Student: A glutamate on one of the target's strands sits between a leucine and another glutamate of this nanobody. The target is a DUF7668 domain-containing protein from Gammaproteobacteria.

Target: MIIEPRAVKDEESAHPIAGSWRPIFRDVVKAFAEDDFELSQVVPGVAPVDPSIASQNRAYVRNYGELLVELPEDTWATSCAQWMGQHWEVLVDLYIKGEGASDLVLTGHINELNGKPQFTVGLIYVP

Starting nanobody: EVQLVESGGGLVQAGGSLRLSCVASGITDNIGLAAWYRQPPGNERDWVATIFGGILRYADSVKGRFTVSRDNAKNTLYLQMNSLEPEDTATYYCWDEYHQIWGQGTLVTVSS

In silico complex, binder last:
Amino acid sequence: MIIEPRAVKDEESAHPIAGSWRPIFRDVVKAFAEDDFELSQVVPGVAPVDPSIASQNRAYVRNYGELLVELPEDTWATSCAQWMGQHWEVLVDLYIKGEGASDLVLTGHINELNGKPQFTVGLIYVP
Amino acid sequence: EVQLVESGGGLVQAGGSLRLSCVASGITDNIGLAAWYRQPPGNERDWVATIFGGILRYADSVKGRFTVSRDNAKNTLYLQMNSLEPEDTATYYCWDEYHQIWGQGTLVTVSS
């Protein structure tokens, strides 16, 4: 029996991505896989994307040379969140067509707004 | 207003070391997820390293040579660069993910 993790407010260590947040990340990455780095289609739980972040992420993924796919369940074993005292910082491992796991990581942060998470898209990078 | 200021760049011989600093001002909390990027002359800005809580991640090209760290009391992010190579020549920028801001950069030139 796998119990999905709750959001953890622990300043000492990173924890798995909360189960309740996972649809937000899946929707974001689905949009990126469709070349919509601006999230021109409104994604519930996501703040508007800074145009410069969207442009940089599109260029970076294109230069990587592979096609993003929707997030599989495997990402939750390695993706993580860190509570910073008033918000969470997140790292979400991205996957590519044909090869599965990639070196690409989506970053960003989660704020709690009226008890609900709101994700702000950060930079995608290759470790 | 939040600002990031990098320092510590300069001219160094191959095999040498430099320590870069990134000081955040206008912040009422600690720097959270933060990263170093670099832009070689005439090239795009490349990711170098990320510090995220207790997690440290590095680009393959710098693993084993560079170490990122921070001093929360000073709101300062550091990049220790050892065994520098001419290919490390670039302007180095720090990035604060939460505030989504860049510093102005500090130039590192590695001569052979």

Tutor: That is the target's Glu89, numbering sequentially along each chain. Its nanobody neighbours are Leu33 in CDR1 and Glu97 in CDR3. Every structure and outcome here is a computed prediction, with nothing measured in a lab.

Student: The first trial changes the nanobody's tyrosine 98 to histidine, in CDR3. What happens?

Tutor: Predicted binding is about the same, so the starting design stays. Histidine still lies against the target's His87 and His109, but loses tyrosine's hydrogen bond to Asn111.

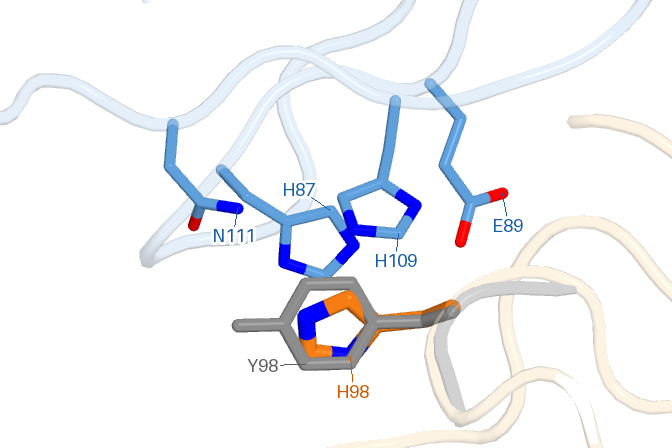
Tyrosine 98 (gray) to histidine (orange), with the target's His87, His109 and Asn111 in blue. The close-ups each come from a single predicted structure, whose polar contacts are dashed; a bond that most other predictions lack is treated as absent in the text.

Student: And glutamate 97 to aspartate?

Tutor: The modelled interface improves greatly, making this the best design so far. Aspartate remains near the target's like-charged Glu89, but adds backbone hydrogen bonds with His109, while the nanobody's Leu33 backbone bonds to Glu89. The shorter side chain probably lets the loop settle against the strand.

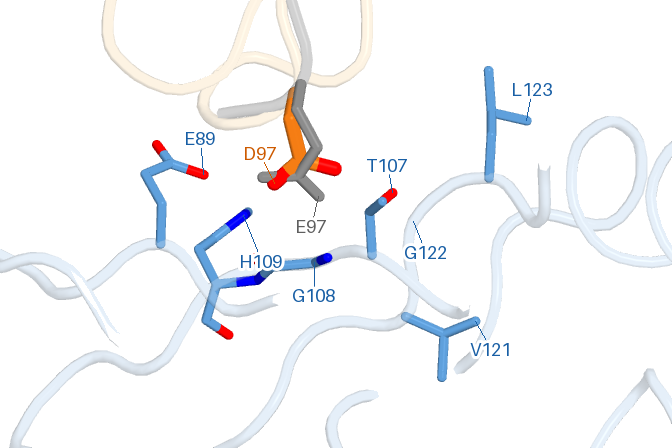
Glutamate 97 to aspartate, near the target's Glu89, Gly108 and His109.

Student: What about aspartate 97 to glutamate, with tyrosine 98 to phenylalanine?

Tutor: That is predicted to weaken binding sharply. The backbone bonds with the target's His109 go, as does the bond to Asn111. The previous trial makes glutamate the likelier cause.

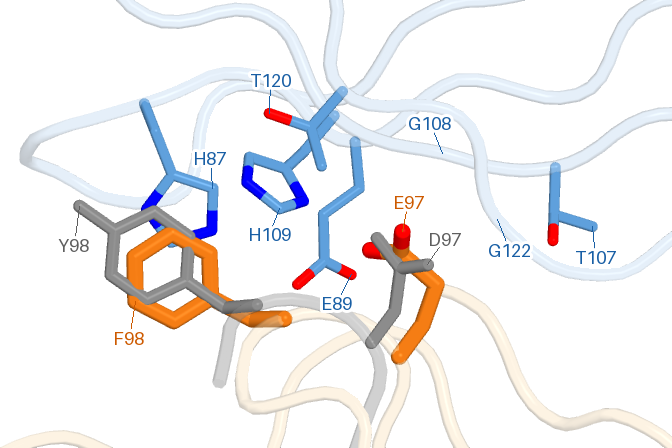
Aspartate 97 to glutamate and tyrosine 98 to phenylalanine, near the target's His87 and His109.

Student: In CDR2, phenylalanine 52 to leucine and arginine 57 to lysine?

Tutor: The modelled interface improves, and both changes carry forward. Leucine gives up the target's Cys80, Ala81 and Val90, keeps Gln82, Glu89 and Leu91, and reaches Met84. Lysine, like arginine, makes only glancing contact. Neither change can be credited alone.

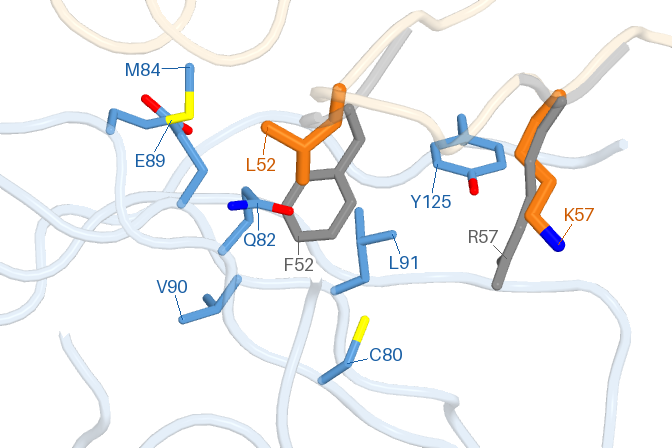
Phenylalanine 52 to leucine and arginine 57 to lysine, near the target's Met84, Leu91 and Tyr125.

Student: Glycine 32 to asparagine, in CDR1?

Tutor: Predicted binding weakens greatly. Asparagine presses against the target's Met84 and Glu89, which glycine only brushed, but the nanobody's Asp97 loses a backbone bond to His109. The added side chain may push the loops out of place.

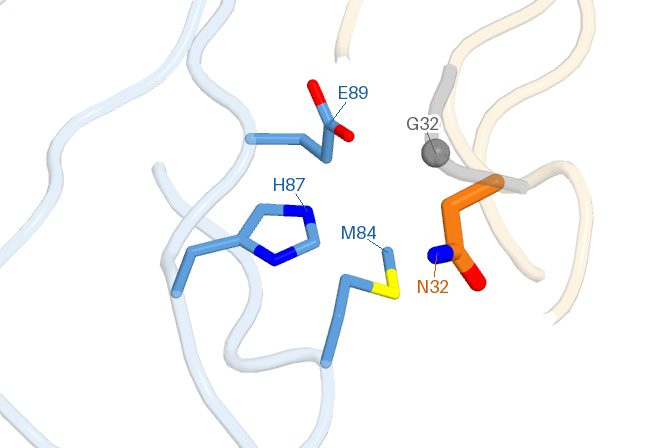
Glycine 32 to asparagine, beside the target's Met84, His87 and Glu89.

Student: Aspartate 29 to tyrosine, with leucine 33 to valine?

Tutor: The modelled interface deteriorates. Position 29 only grazes the target's Gln86 either way. Valine loses leucine's packing on Glu89 and Thr107 and its backbone bond, perhaps because it is too short.

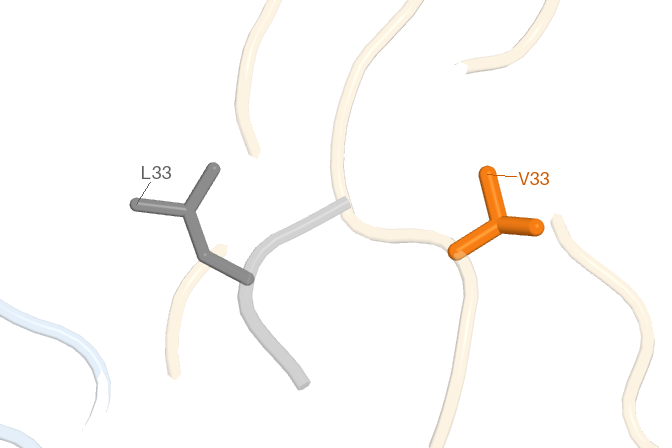
Leucine 33 to valine, with the old binder laid onto the new pose and no target residue close enough to draw.

Student: Leucine 33 to threonine, with aspartate 97 to glutamine?

Tutor: Together they are predicted to weaken binding severely. Both new side chains hydrogen-bond to the target's Glu89, and the charge repulsion is gone. However, position 33 leaves Thr107 and position 97 loses its bonds to His109, which may matter more.

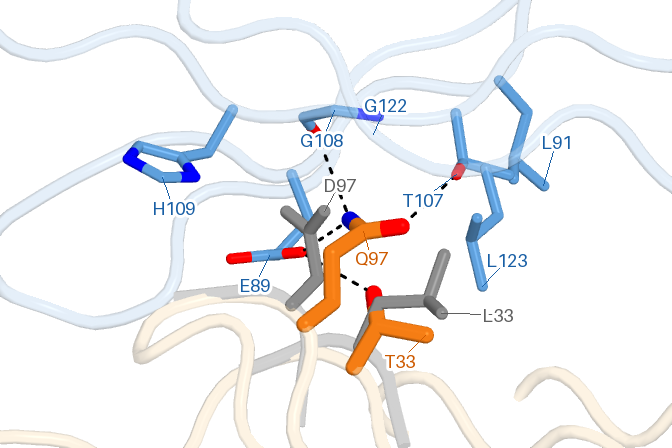
Leucine 33 to threonine and aspartate 97 to glutamine, near the target's Glu89, Thr107 and His109.

Student: How does leucine 52 to tyrosine fare?

Tutor: The modelled interface deteriorates markedly. Tyrosine hydrogen-bonds to the target's backbone at Gln82 and Glu89 but leaves Met84, and the nanobody's Ile55 comes off Leu91. A compact, nonpolar side chain seems to fit better.

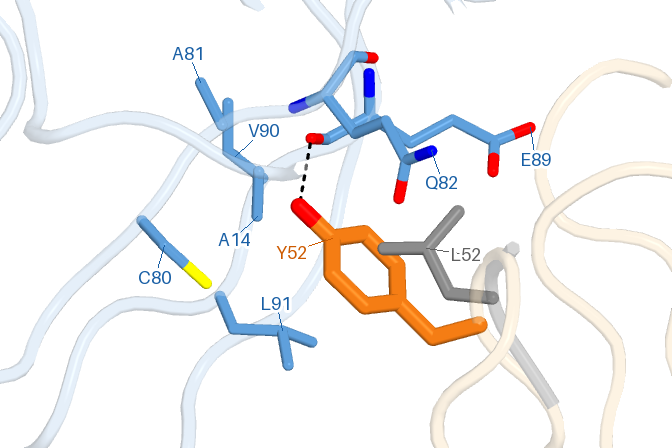
Leucine 52 to tyrosine, near the target's Cys80, Gln82, Glu89 and Leu91.

Student: Lysine 57 to tyrosine, plus glutamine 100 to serine in CDR3?

Tutor: A large weakening of binding is predicted. Tyrosine gains packing on the target's Leu91 and Pro127, but serine loses glutamine's bond to the Val121 backbone. The nanobody's Asp97 also drops a backbone bond to His109. Either change could be responsible.

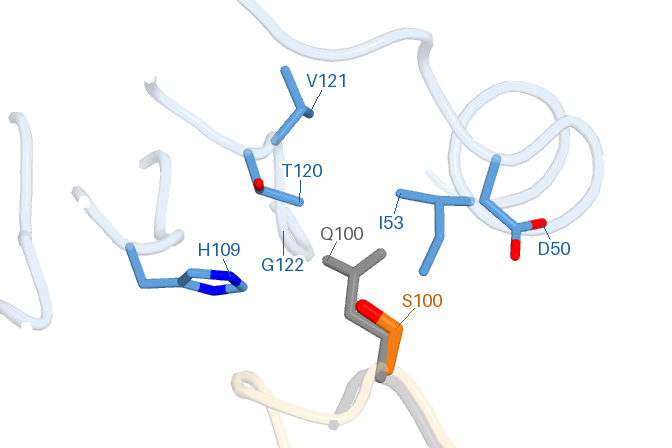
Glutamine 100 to serine, near the target's Thr120 and Val121.

Student: Leucine 33 to lysine, with aspartate 97 to serine?

Tutor: The modelled interface deteriorates drastically. Lysine might in principle pair with the target's Glu89, but no reliable pose emerges, so there are no new contacts to interpret.

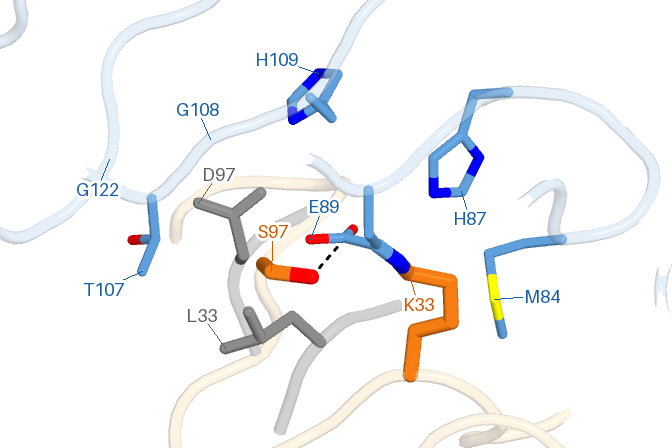
Leucine 33 to lysine and aspartate 97 to serine, near the target's Glu89 and His109.

Student: Leucine 33 to phenylalanine?

Tutor: This is predicted to weaken binding greatly. The ring keeps the target's Glu89 and Thr107 and adds Leu91, but the backbone bond to Glu89 disappears. Its bulk probably holds the backbone away.

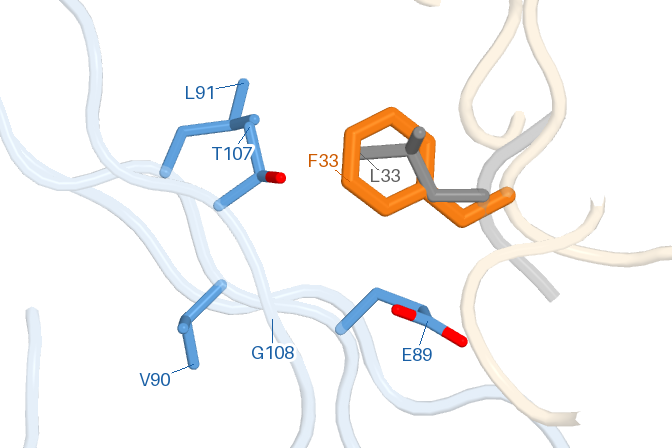
Leucine 33 to phenylalanine, near the target's Glu89, Leu91 and Thr107.

Student: Aspartate 97 to glycine?

Tutor: Predicted binding weakens sharply, and the nanobody has no dependable pose. Losing the side chain that bonds to the target's His109, along with glycine's extra flexibility, may unsettle CDR3.

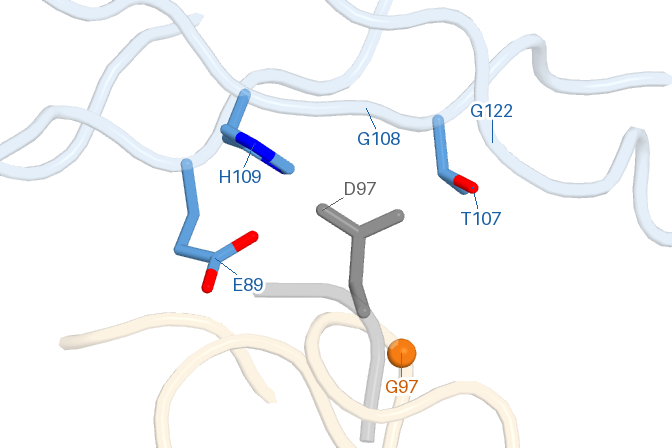
Aspartate 97 to glycine, near the target's Gly108 and His109.

Student: Leucine 33 to tyrosine, with leucine 52 to proline?

Tutor: The modelled interface deteriorates badly. Tyrosine touches the target's Glu89 but loses Thr107 and the backbone bond, while proline keeps only Met84. Both positions give up contacts, so their effects can't be separated.

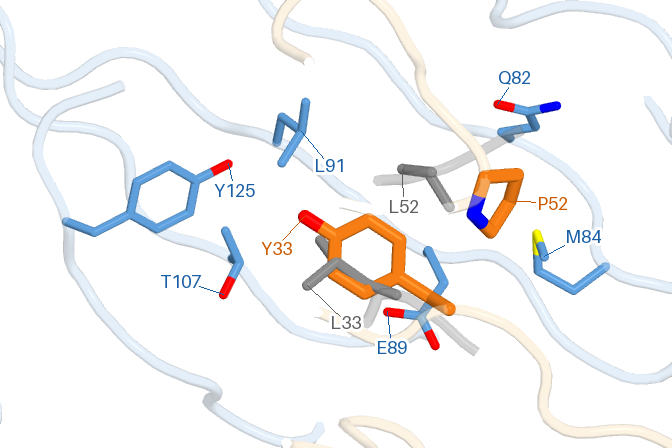
Leucine 33 to tyrosine and leucine 52 to proline, near the target's Met84, Glu89 and Thr107.

Student: Tyrosine 98 to phenylalanine on its own?

Tutor: Predicted binding is essentially unchanged, and tyrosine stays. The ring still rests on the target's His87 and His109. As with histidine, the bond to Asn111 appears dispensable.

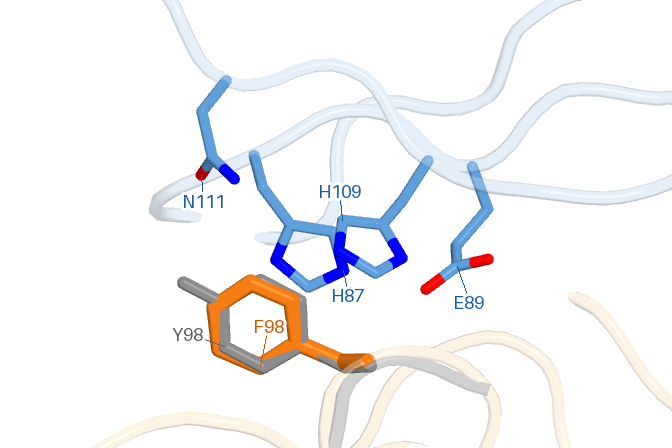
Tyrosine 98 to phenylalanine, near the target's His87, His109 and Asn111.

Student: Threonine 50 to tyrosine in CDR2, with aspartate 97 to tyrosine?

Tutor: Binding is predicted to weaken greatly, with no trustworthy pose. Threonine only skimmed the target's Tyr125, while aspartate bonded to His109. The large rings may not fit, but no contacts confirm that.

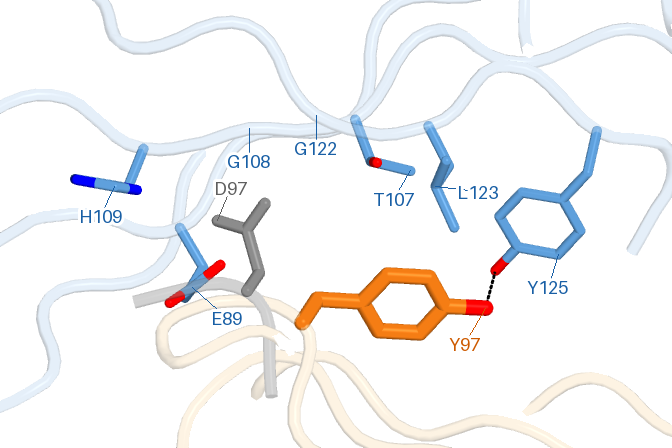
Aspartate 97 to tyrosine, near the target's Glu89, Gly108 and His109.

Student: Alanine 59 to valine in CDR2, with tyrosine 98 to aspartate?

Tutor: The modelled interface deteriorates steeply. Valine, like alanine, hardly meets the target's Pro127. Aspartate bonds to His87, but loses His109 and Asn111 and brings another negative charge near Glu89, making it the likelier cause.

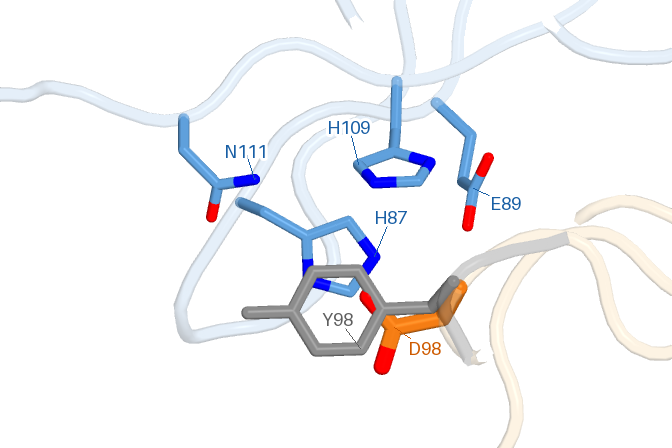
Tyrosine 98 to aspartate, near the target's His87, Glu89 and His109.

Student: Lysine 57 to histidine?

Tutor: It is predicted to strengthen binding, giving a new best design so far. Lysine only brushed the target's Tyr125, whereas histidine hydrogen-bonds to it and packs against both it and Pro127. The nanobody's Thr50 also settles onto Tyr125. A small polar ring seems to suit this edge.

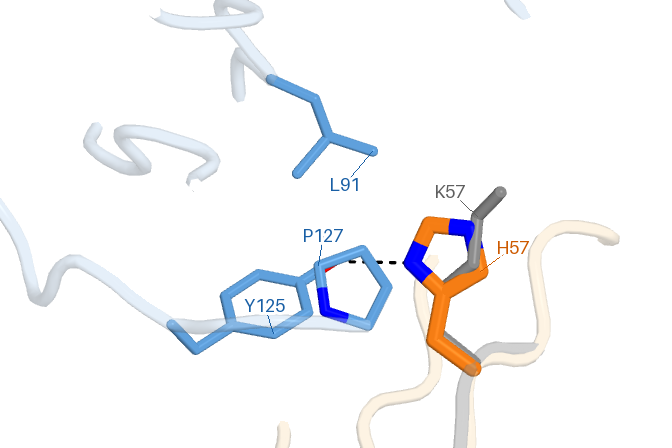
Lysine 57 to histidine, near the target's Tyr125 and Pro127.

Student: Isoleucine 55 to phenylalanine, also in CDR2?

Tutor: The modelled interface deteriorates. Both side chains lie against the target's Leu91, so the contacts don't explain why.

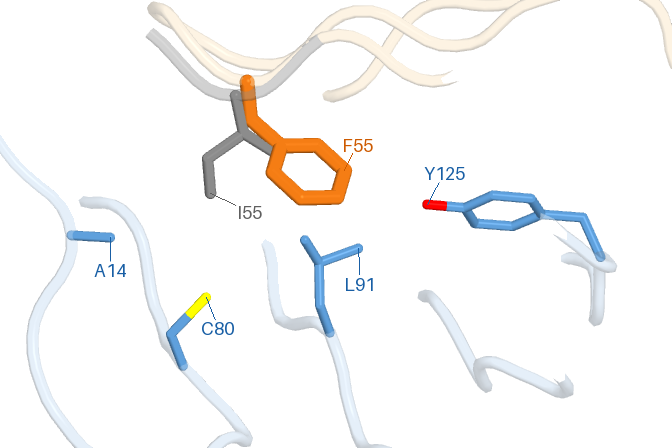
Isoleucine 55 to phenylalanine, near the target's Cys80 and Leu91.

Student: Isoleucine 31 to leucine in CDR1, with aspartate 97 to serine?

Tutor: The pair is predicted to weaken binding. Position 31 stays at the fringe, by the target's Met84. Serine bonds to Glu89 but gives up Gly108 and His109, which probably outweighs the relief from repulsion.

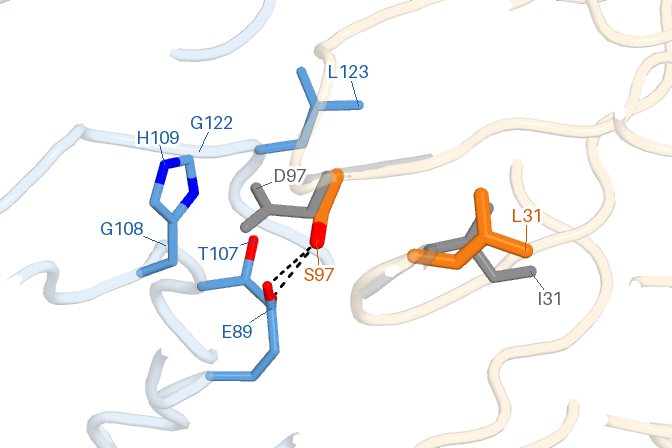
Isoleucine 31 to leucine and aspartate 97 to serine, near the target's Glu89 and His109.

Student: Which design is best overall?

Tutor: The one with Leu52, His57 and Asp97. Its modelled interface is confident and greatly improved over the start.

Final nanobody: EVQLVESGGGLVQAGGSLRLSCVASGITDNIGLAAWYRQPPGNERDWVATILGGILHYADSVKGRFTVSRDNAKNTLYLQMNSLEPEDTATYYCWDDYHQIWGQGTLVTVSS

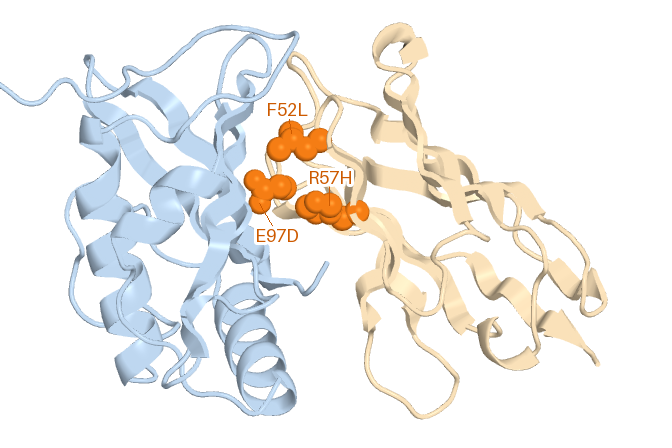
The final complex, with the target pale blue, the nanobody pale orange and the changed side chains as orange spheres.

Student: So what does this target want from a binder?

Tutor: The predictions favor a close fit against its strands: a short aspartate at nanobody position 97 bonding to the target's His109, and leucine at 33 against Glu89 and Thr107. In CDR2 they favor leucine at 52 and isoleucine at 55 over Leu91, and histidine at 57 against Tyr125 and Pro127. Position 98 accepts any of the rings tried against His87 and His109.

The nanobody's Gln100 bonds to the target's Val121 backbone, though it was never changed alone. Its Trp47 covers Tyr125 to Pro127, and Tyr37, Trp95 and Trp102 cover Leu123, all untested.

The predictions disfavor asparagine in place of glycine at 32, large rings at 33, 52 and 55, and probably an acid at 98. They also disfavor trading the aspartate's hold on His109 for relief from its repulsion with Glu89.